# Designing a minibinder for a blue copper domain protein

The target is a blue (type 1) copper domain-containing protein from a Bacteroidota bacterium.

Target sequence: MMKYFSHLILLSATAALLLTTGCGDGIKTVDKIVIRPVGNTLKFETEEFTVRAGHTITAIMDNTATNPALLHNVVMCNPKSNINQLGLAAVKAGEENGYIPDDERIKFVLPLAKPGKKTKIQFVAPPPGDYPFFCSYPGHFGLMKGVMHSVE

Starting binder sequence: SNYRYYEKEDDDDDEPVYYYRRRPFKPGRYTRRALRMMIEQLREMIEEGADDEDILEFAAQILEMRDEIRRQ

Co-folded model of the target and the binder:
Amino acid sequence: MMKYFSHLILLSATAALLLTTGCGDGIKTVDKIVIRPVGNTLKFETEEFTVRAGHTITAIMDNTATNPALLHNVVMCNPKSNINQLGLAAVKAGEENGYIPDDERIKFVLPLAKPGKKTKIQFVAPPPGDYPFFCSYPGHFGLMKGVMHSVE
Amino acid sequence: SNYRYYEKEDDDDDEPVYYYRRRPFKPGRYTRRALRMMIEQLREMIEEGADDEDILEFAAQILEMRDEIRRQ
């Protein structure tokens, strides 16, 4: 009787181990990301996330703000880019250019979403590195920032 | 790899899908409205307890923007 009870416990432990080893290299990555403001604040709900280089990523700007003045986009740029410099350039580019500067450091853009609206893009995750992102709407880039980590 | 801004608007109930592609760029200008928005952001940084170095850096950017508006 006790012999068979011990085998049952081992099976349960093996199942638990299999669940934990099913996470690959232990790095949590996504192929889909939803980026939201925290209410009517100038803060992203998600300030960092990780993707696998070469994977196709679906990214959504889900503007859940209710204040009609709070439009949001997401501008992602090359590692070590100066966000303040790019943010000021975006303000100069203005509404006609969607607040996107003409700069080769810009990698992808989720277009402006009005409060209660969404915008969505797909892109191939860039080579390994840390890619800053920010909202380039005037007055937002100082506080609305994050980083996309791309890994092997 | 170079990413380009793509824009596609979808009127269906499905979520719109946009691809990044570079549009023809038209050089812009700072506006007084944008300057006021930047000043309001500085107030929020102060209220949220940003350190003095960050506040001073941002204020310097506002002053540079104001000076450029004068030259436009």
């Amino acid at each position: 009787m006790m012999k068979y009870f011990s085998h049952l416990i081992l099976l349960s432990a093996t199942a638990a181990l299999l669940l934990t080893t099913g996470c690959g290299d232990g790095i949590k990555t996504v192929d889909k990301i939803v980026i939201r403001p925290v209410g009517n604040t100038l803060k992203f709900e998600t300030e960092e996330f990780t993707v696998r280089a070469g994977h196709t990523i679906t990214a959504i700007m889900d503007n859940t703000a209710t204040n009609p003045a709070l439009l949001h986009n997401v501008v992602m740029c090359n590692p070590k880019s100066n966000i303040n410099q790019l943010g000021l350039a975006a303000v100069k580019a203005g509404e006609e250019n969607g607040y996107i500067p003409d700069d080769e450091r810009i990698k992808f853009v989720l277009p402006l979403a009005k409060p209660g609206k969404k915008t969505k893009i797909q892109f191939v995750a860039p080579p390994p590195g840390d890619y800053p992102f920010f909202c380039s709407y005037p007055g937002h880039f100082g506080l609305m920032k994050g980083v996309m980590h791309s890994v092997e | 790899s170079n990413y380009r801004y793509y824009e596609k608007e979808d009127d269906d109930d499905d979520e719109p899908v946009y691809y990044y592609r570079r549009r023809p760029f038209k050089p812009g200008r700072y506006t007084r409205r944008a300057l006021r928005m930047m000043i309001e952001q500085l107030r929020e940084m102060i209220e949220e307890g940003a350190d003095d170095e960050d506040i001073l850096e941002f204020a310097a950017q506002i002053l540079e923007m104001r000076d450029e508006i004068r030259r436009q």

All structures and outcomes here are computational predictions, and none comes from a laboratory measurement.

## The helices and the loop before them

Step 1 takes the starting binder as the template, the best design so far, and substitutes Gln41Leu and Gln61Phe. Gln41, in helix 1, touches target Gly139, while Gln61, in helix 2, lies against target Asn84 and Leu88. The variant scores far below the template and is dropped. It cannot be placed reliably on the target, so contacts cannot show which substitution is responsible.

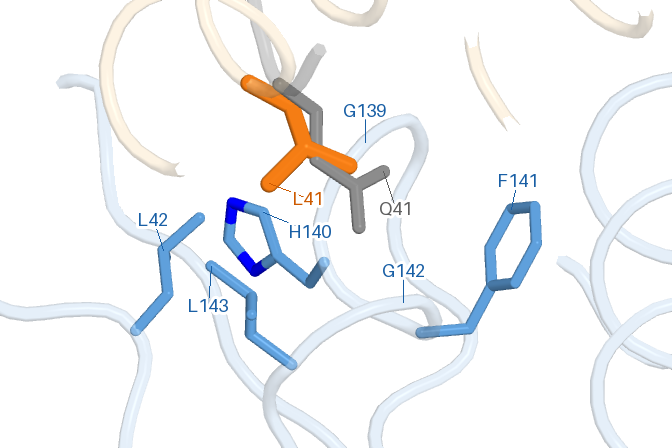
Gln41Leu is shown with the old side chain in gray, the new one in orange, and target Leu42 and Gly139 through Leu143 in blue. Here and below, any dashes link polar atoms that lie close in one sampled model; the description keeps to bonds found in a majority of the models.

Step 2 pairs Tyr30Phe with Gln41Glu. Loop residue Tyr30 rests on target Leu88, Val91 and Lys92, and Gln41 meets target Gly139. This design scores above the template and replaces it. Phe30 keeps the same partners, while Glu41 adds hydrogen bonds to the target backbone at His140, Gly142 and Leu143. Binder Gln61 also gains a hydrogen bond to the backbone of target Asn84. A carboxylate is a good acceptor for backbone NH groups, which may explain the gain, although this step alone cannot separate the substitutions.

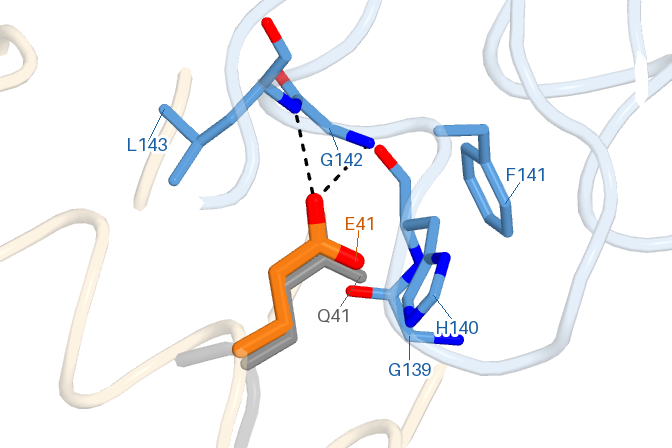
Gln41Glu is shown beside target Gly139 through Leu143.

Step 3 tries Phe25Tyr and Glu48Arg. Phe25, in the loop, sits against target Ala93, Asn97, Pro101 and Asp102; Glu48, in helix 1, grazes target Leu143. The result is about level with the template, which stays. Tyr25 keeps the ring's contacts, and Arg48 lies against target Leu143 and hydrogen-bonds to the backbone of target Leu42, with no evident benefit.

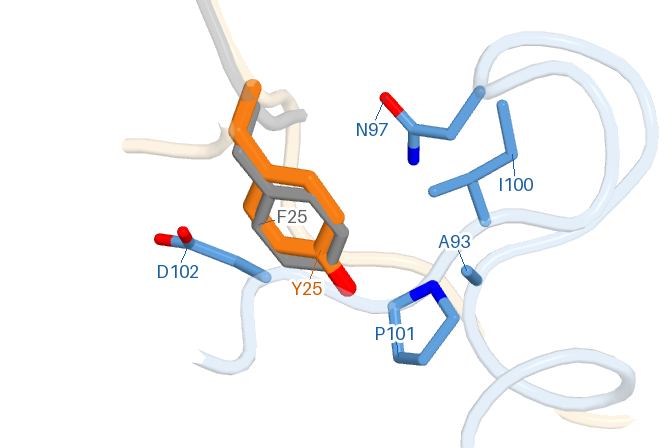
Phe25Tyr appears among target Ala93, Asn97, Pro101 and Asp102.

Step 4 makes Lys26Ser and Glu57Asn. The backbone of Lys26 hydrogen-bonds to target Asn97, and Glu57, in helix 2, touches target Asn84. The pair scores below the template and is discarded. Ser26 keeps the backbone bond and adds a hydrogen bond to target Glu96, whereas Asn57 has no lasting contact. These small changes do not clearly explain the decline.

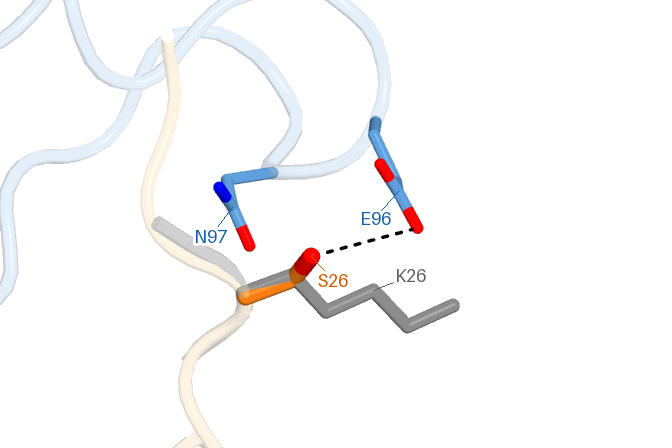
Lys26Ser is shown with target Glu96 and Asn97.

## The helices against target Leu88 and the Phe141 loop

Step 5 changes helix 2 with Phe58Tyr and Gln61Leu. Phe58 touches target Phe141, and Gln61 contacts target Asn84 and Leu88, hydrogen-bonding to the former's backbone. Scoring above the template, this variant becomes the new one. Tyr58 now also reaches target Gly142, Leu61 trades the hydrogen bond for contact with target Phe141, and binder Glu41 picks up target Leu42. Fuller burial of the nonpolar surface around target Leu88 and Phe141 is a plausible reason, with the credit belonging to the pair.

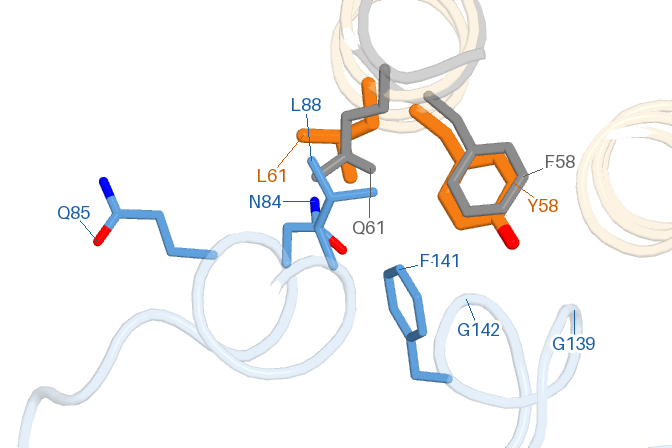
Gln61Leu and Phe58Tyr are shown with target Asn84, Leu88, Phe141 and Gly142.

Step 6 introduces Glu15His and Glu57Pro. Loop residue Glu15 has no stable partner, while Glu57 hydrogen-bonds to target Asn84. The design scores on a par with the template and is not kept. His15 meets target Lys118, Pro57 only brushes Asn84, and binder Glu44 gains contact with target Leu143. The bond to Asn84 seems dispensable, unless the new contacts offset its loss.

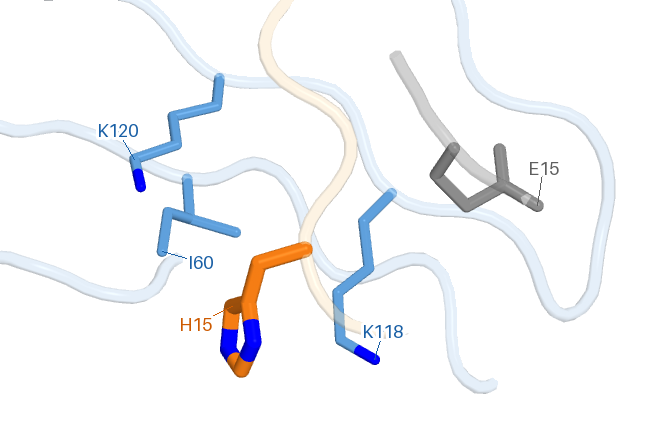
Glu15His is shown near target Lys118 and Lys120, with the old binder overlaid on the new pose.

Step 7 alters helix 1 with Ala34Met and Glu41Gln. Ala34 touches target Pro138; Glu41 contacts target Leu42 and Gly139 and bonds to the target backbone at His140, Gly142 and Leu143. This variant falls below the template and is set aside. The binder shifts, with Met34 reaching target Val91 and binder Glu44 and Glu48 engaging target Leu42 and Leu143, respectively. Gln41 retains only Leu42 and Gly139. A neutral amide probably suits this backbone site less well than a carboxylate, though the bulkier Met34 may contribute.

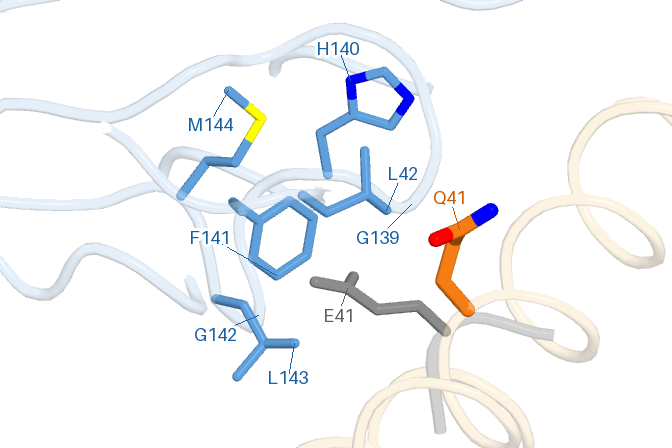
Glu41Gln appears beside target Leu42 and Gly139 through Met144.

## The long N-terminal loop

Step 8 combines Asn2Pro and Lys26Arg. Asn2 grazes target Lys107, and Lys26 bonds through its backbone to target Asn97. The variant scores about even with the template, which stands. Pro2 makes no persistent contact, and Arg26 preserves the bond, as one might expect of a main-chain interaction.

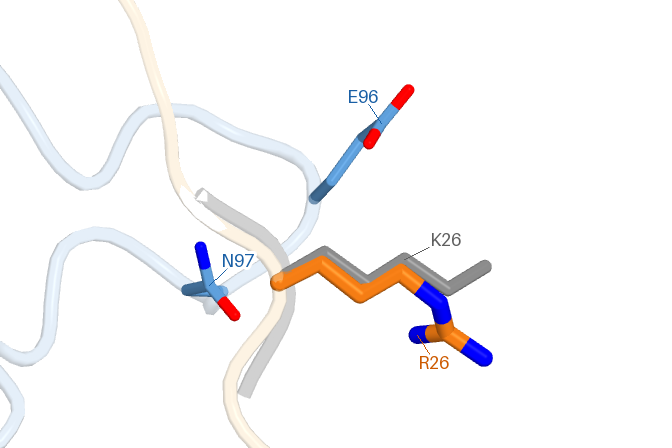
Lys26Arg is shown with target Glu96 and Asn97.

Step 9 joins Asn2Pro to Glu15Asp, replacing a residue that skims target Lys107 and another with no regular partner. It too scores level with the template and is left behind. Neither new residue holds a contact, suggesting that both positions are peripheral.

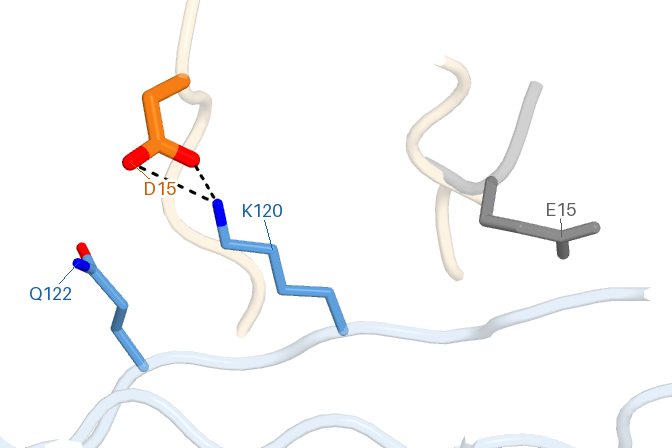
Glu15Asp is shown near target Lys120 and Gln122, with the old binder overlaid on the new pose.

Step 10 tests Tyr3Ile and Lys26Thr. Tyr3 lies on target Lys107 and Phe108, and Lys26 has its backbone bond to target Asn97. The outcome is roughly a tie, so the template remains. Ile3 touches target Ile100 instead, Thr26 keeps the bond and meets target Glu96, and binder Phe25 loses target Pro101. The loop appears able to exchange such contacts at little cost.

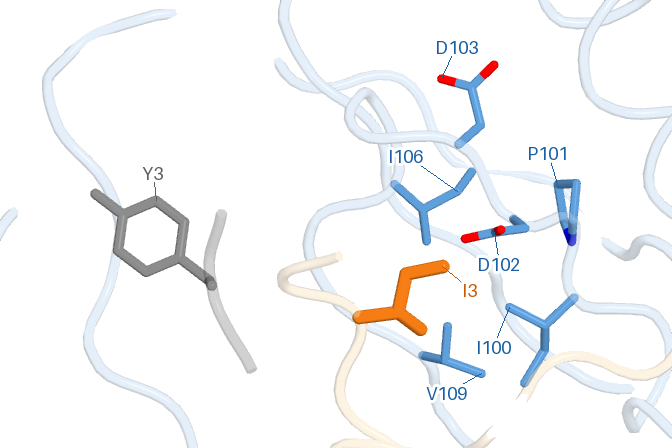
Tyr3Ile is shown near target Ile100, Pro101 and Val109, with the old binder overlaid on the new pose.

Step 11 makes Tyr20Met and Arg29Asp. Tyr20 rests on target Val109, and Arg29 shares a main-chain hydrogen bond with target Lys92. The design lands far below the template and is rejected. No dependable bound arrangement emerges. Losing the ring or reversing the charge might unsettle the loop, but there are no contacts to decide between them.

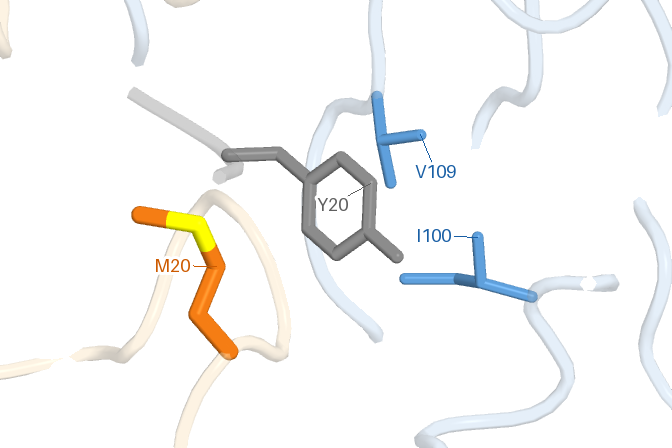
Tyr20Met is shown with target Ile100 and Val109, with the variant overlaid on the template's pose.

## Contacts across the loop and helices

Step 12 couples Phe25Tyr with Leu61Ala. Phe25 touches target Ala93, Asn97, Pro101 and Asp102, while Leu61 spans target Asn84, Leu88 and Phe141. The variant scores below the template and is dropped. Tyr25 loses Pro101 and Ala61 retains only Leu88. Binder Met38 and Glu64 also meet Leu88, and binder Tyr18 reaches target Thr119. Since Phe25Tyr is tolerated in step 3, the shortened side chain at 61 is the likelier cause.

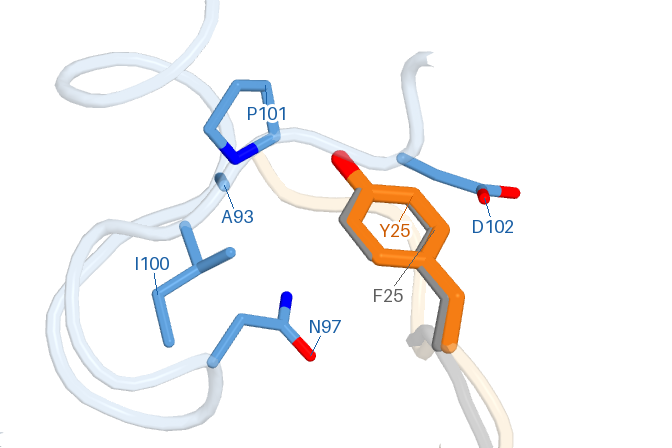
Phe25Tyr is shown with target Ala93, Asn97, Pro101 and Asp102.

Step 13 brings in Tyr3Glu and Tyr19Phe. Tyr3 contacts target Lys107 and Phe108, and Tyr19 just reaches target Gln122. The design scores alongside the template without displacing it. Glu3 has no lasting partner, while Phe19 settles against Gln122, so the ring at position 3 again looks optional.

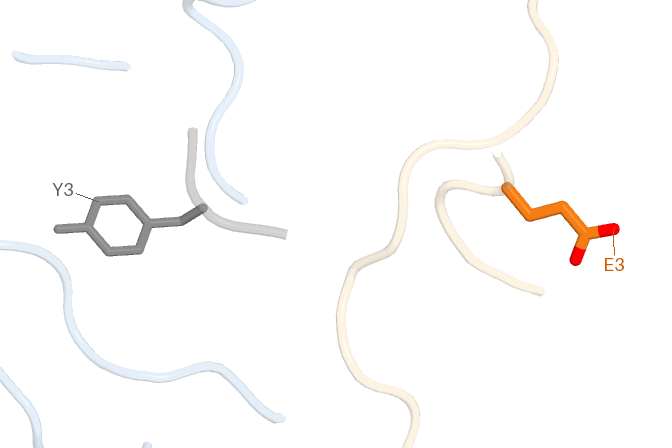
Tyr3Glu is shown with the old binder overlaid on the new pose and no target residue close enough to draw.

Step 14 substitutes Tyr18Lys and Glu41Leu. Tyr18 pairs its backbone with that of target Lys120, and Glu41 bonds to the target backbone at His140, Gly142 and Leu143. The result is far below the template, which is retained. Lys18 loses stable contact, and binder Ala34 leaves target Pro138, although binder Glu64 gains target Leu88. Leu41 still touches the target loop, but its side chain cannot hydrogen-bond. Filling this site is probably not enough, though the loss at position 18 may also matter.

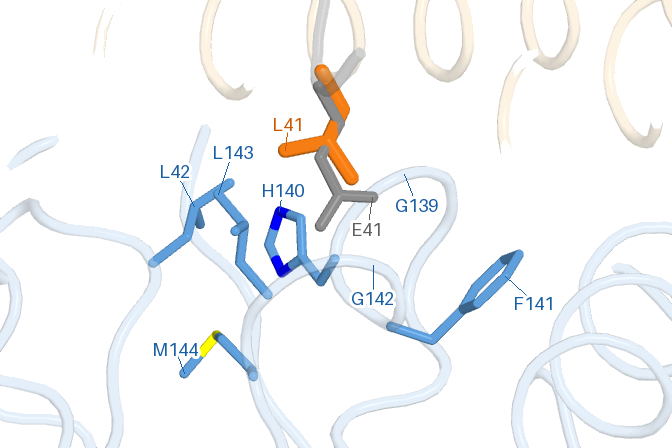
Glu41Leu appears beside target Leu42 and Gly139 through Met144.

Step 15 applies Asn2Gln and Phe30Tyr. Asn2 brushes target Lys107, and Phe30 rests on target Leu88, Val91 and Lys92. Variant and template score about equally, and the template stays. Gln2 grazes target Asp102, and Tyr30 keeps the ring's partners. Either ring seems to serve, which points to Gln41Glu as the main source of the gain in step 2.

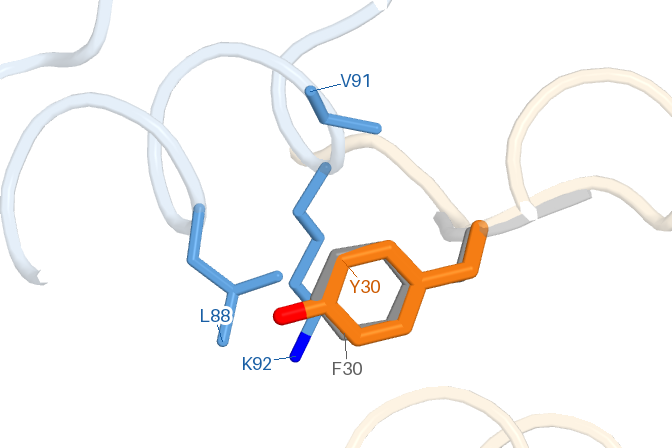
Phe30Tyr is shown against target Leu88, Val91 and Lys92.

Step 16 pairs Lys26Arg with Tyr58Ala. The Lys26 backbone bonds to target Asn97, and Tyr58 covers target Phe141 and Gly142. This design scores far below the template and is discarded. The binder shifts, and Ala58 touches only target Leu88. Binder Phe25 loses target Pro101 and Asp102, and binder Arg29 loses its bond to target Lys92. New contacts, including a salt bridge from Arg26 to target Glu96, do not compensate. Because Lys26Arg is tolerated in step 8, removal of the ring at 58 is the probable cause.

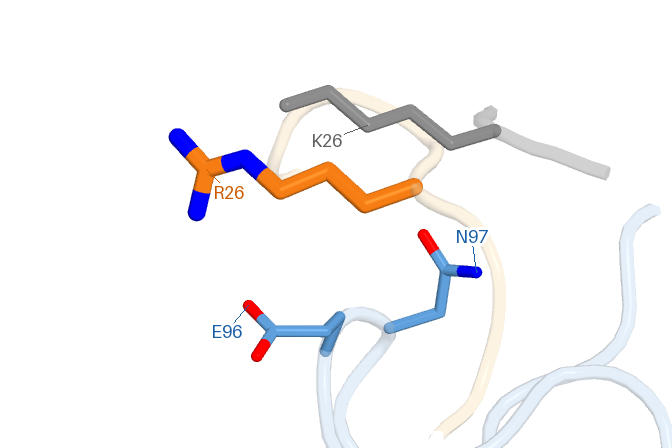
Lys26Arg appears next to target Glu96 and Asn97.

Step 17 tries Ala34Leu and Glu68Pro. Ala34 touches target Pro138, and Glu68, in helix 2, forms a salt bridge with target Lys92. The pair comes in far below the template and is not adopted. Its placement on the target is too uncertain to read contacts. Leucine may crowd position 34, while proline removes a charge and may distort the helix.

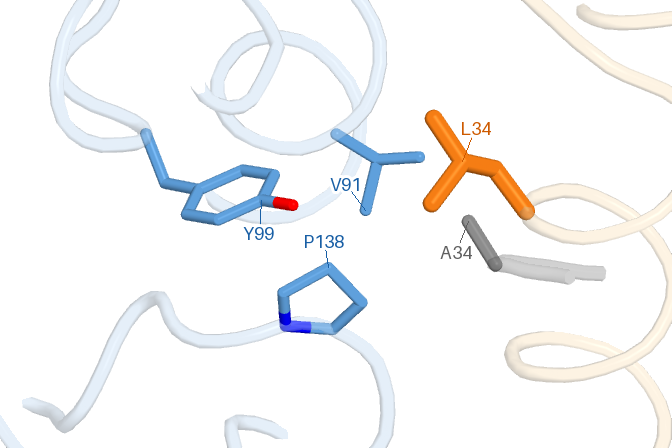
Ala34Leu is shown with target Val91, Tyr99 and Pro138.

## The loop beside the target's strands

Step 18 makes Val17Glu and Tyr19His. Val17 lies against target Lys120, and Tyr19 skims target Gln122. The variant scores level with the template, which is kept. Neither new residue maintains a contact, so these side chains probably contribute little.

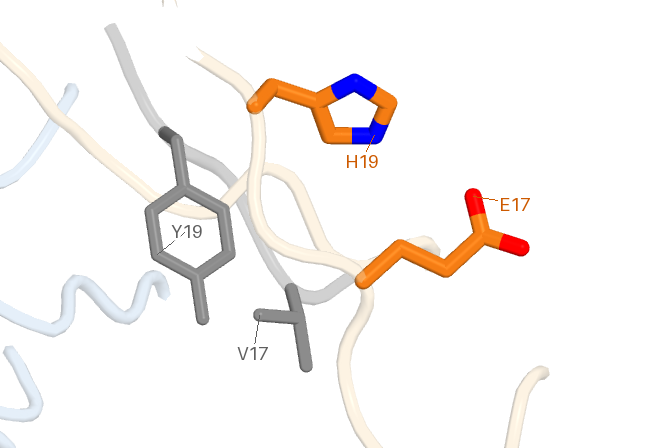
Val17Glu and Tyr19His are shown with the old binder overlaid on the new pose and no target residue near enough to draw.

Step 19 combines Asn2Thr and Arg4Lys. Asn2 lightly touches target Lys107, and Arg4 has no regular partner. The result roughly matches the template and is not carried forward. Neither Thr2 nor Lys4 engages the target steadily, consistent with a peripheral role, although the backbone of binder Glu15 gains a hydrogen bond to target Lys120.

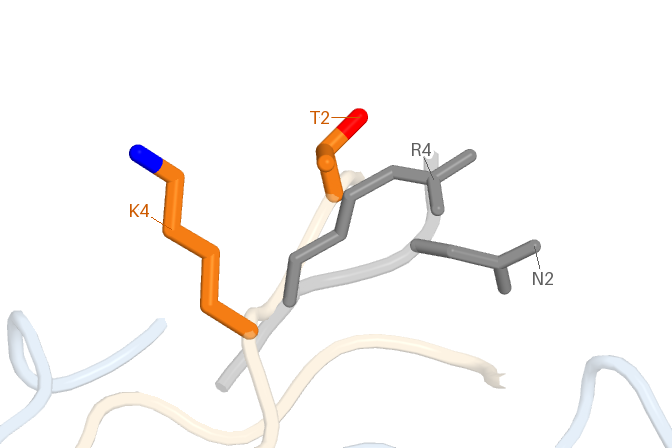
Asn2Thr and Arg4Lys are shown with the old binder overlaid on the new pose and no target residue within drawing range.

## The whole interface

The best design is the template from step 5, carrying Tyr30Phe, Gln41Glu, Phe58Tyr and Gln61Leu. It scores far above the starting binder, and its interface is predicted with confidence.

Final binder sequence: SNYRYYEKEDDDDDEPVYYYRRRPFKPGRFTRRALRMMIEELREMIEEGADDEDILEYAALILEMRDEIRRQ

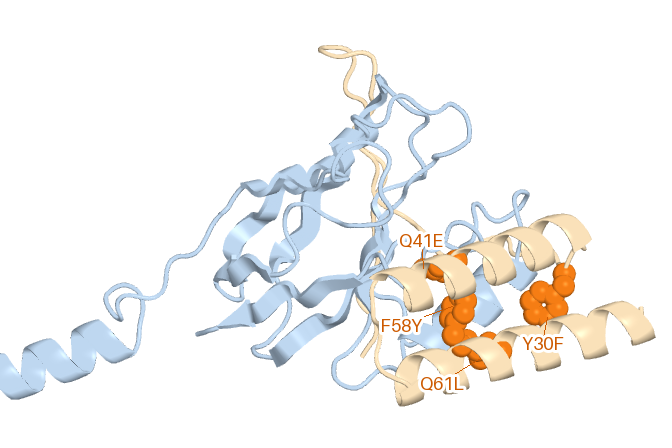
The final complex is shown with the target in pale blue, the binder in pale orange, and side chains that differ from the start as orange spheres.

The predictions favor glutamate at binder position 41, where it hydrogen-bonds to the target backbone at His140, Gly142 and Leu143. They also favor an aromatic ring at 58 with leucine at 61, together covering target Phe141 and Leu88. Either phenylalanine or tyrosine suits binder position 30, against target Leu88, Val91 and Lys92, and apparently position 25, near target Ala93 and Asn97. Binder positions 2, 3, 4, 15, 17 and 19 tolerate the substitutions tried but yield no predicted gain.

The predictions argue against glutamine or leucine at binder position 41 and alanine at 58 or 61. They also support keeping binder Tyr18, Tyr20, Arg29, the small Ala34 and the salt-bridging Glu68, although each changes only alongside another residue, so its individual importance remains uncertain.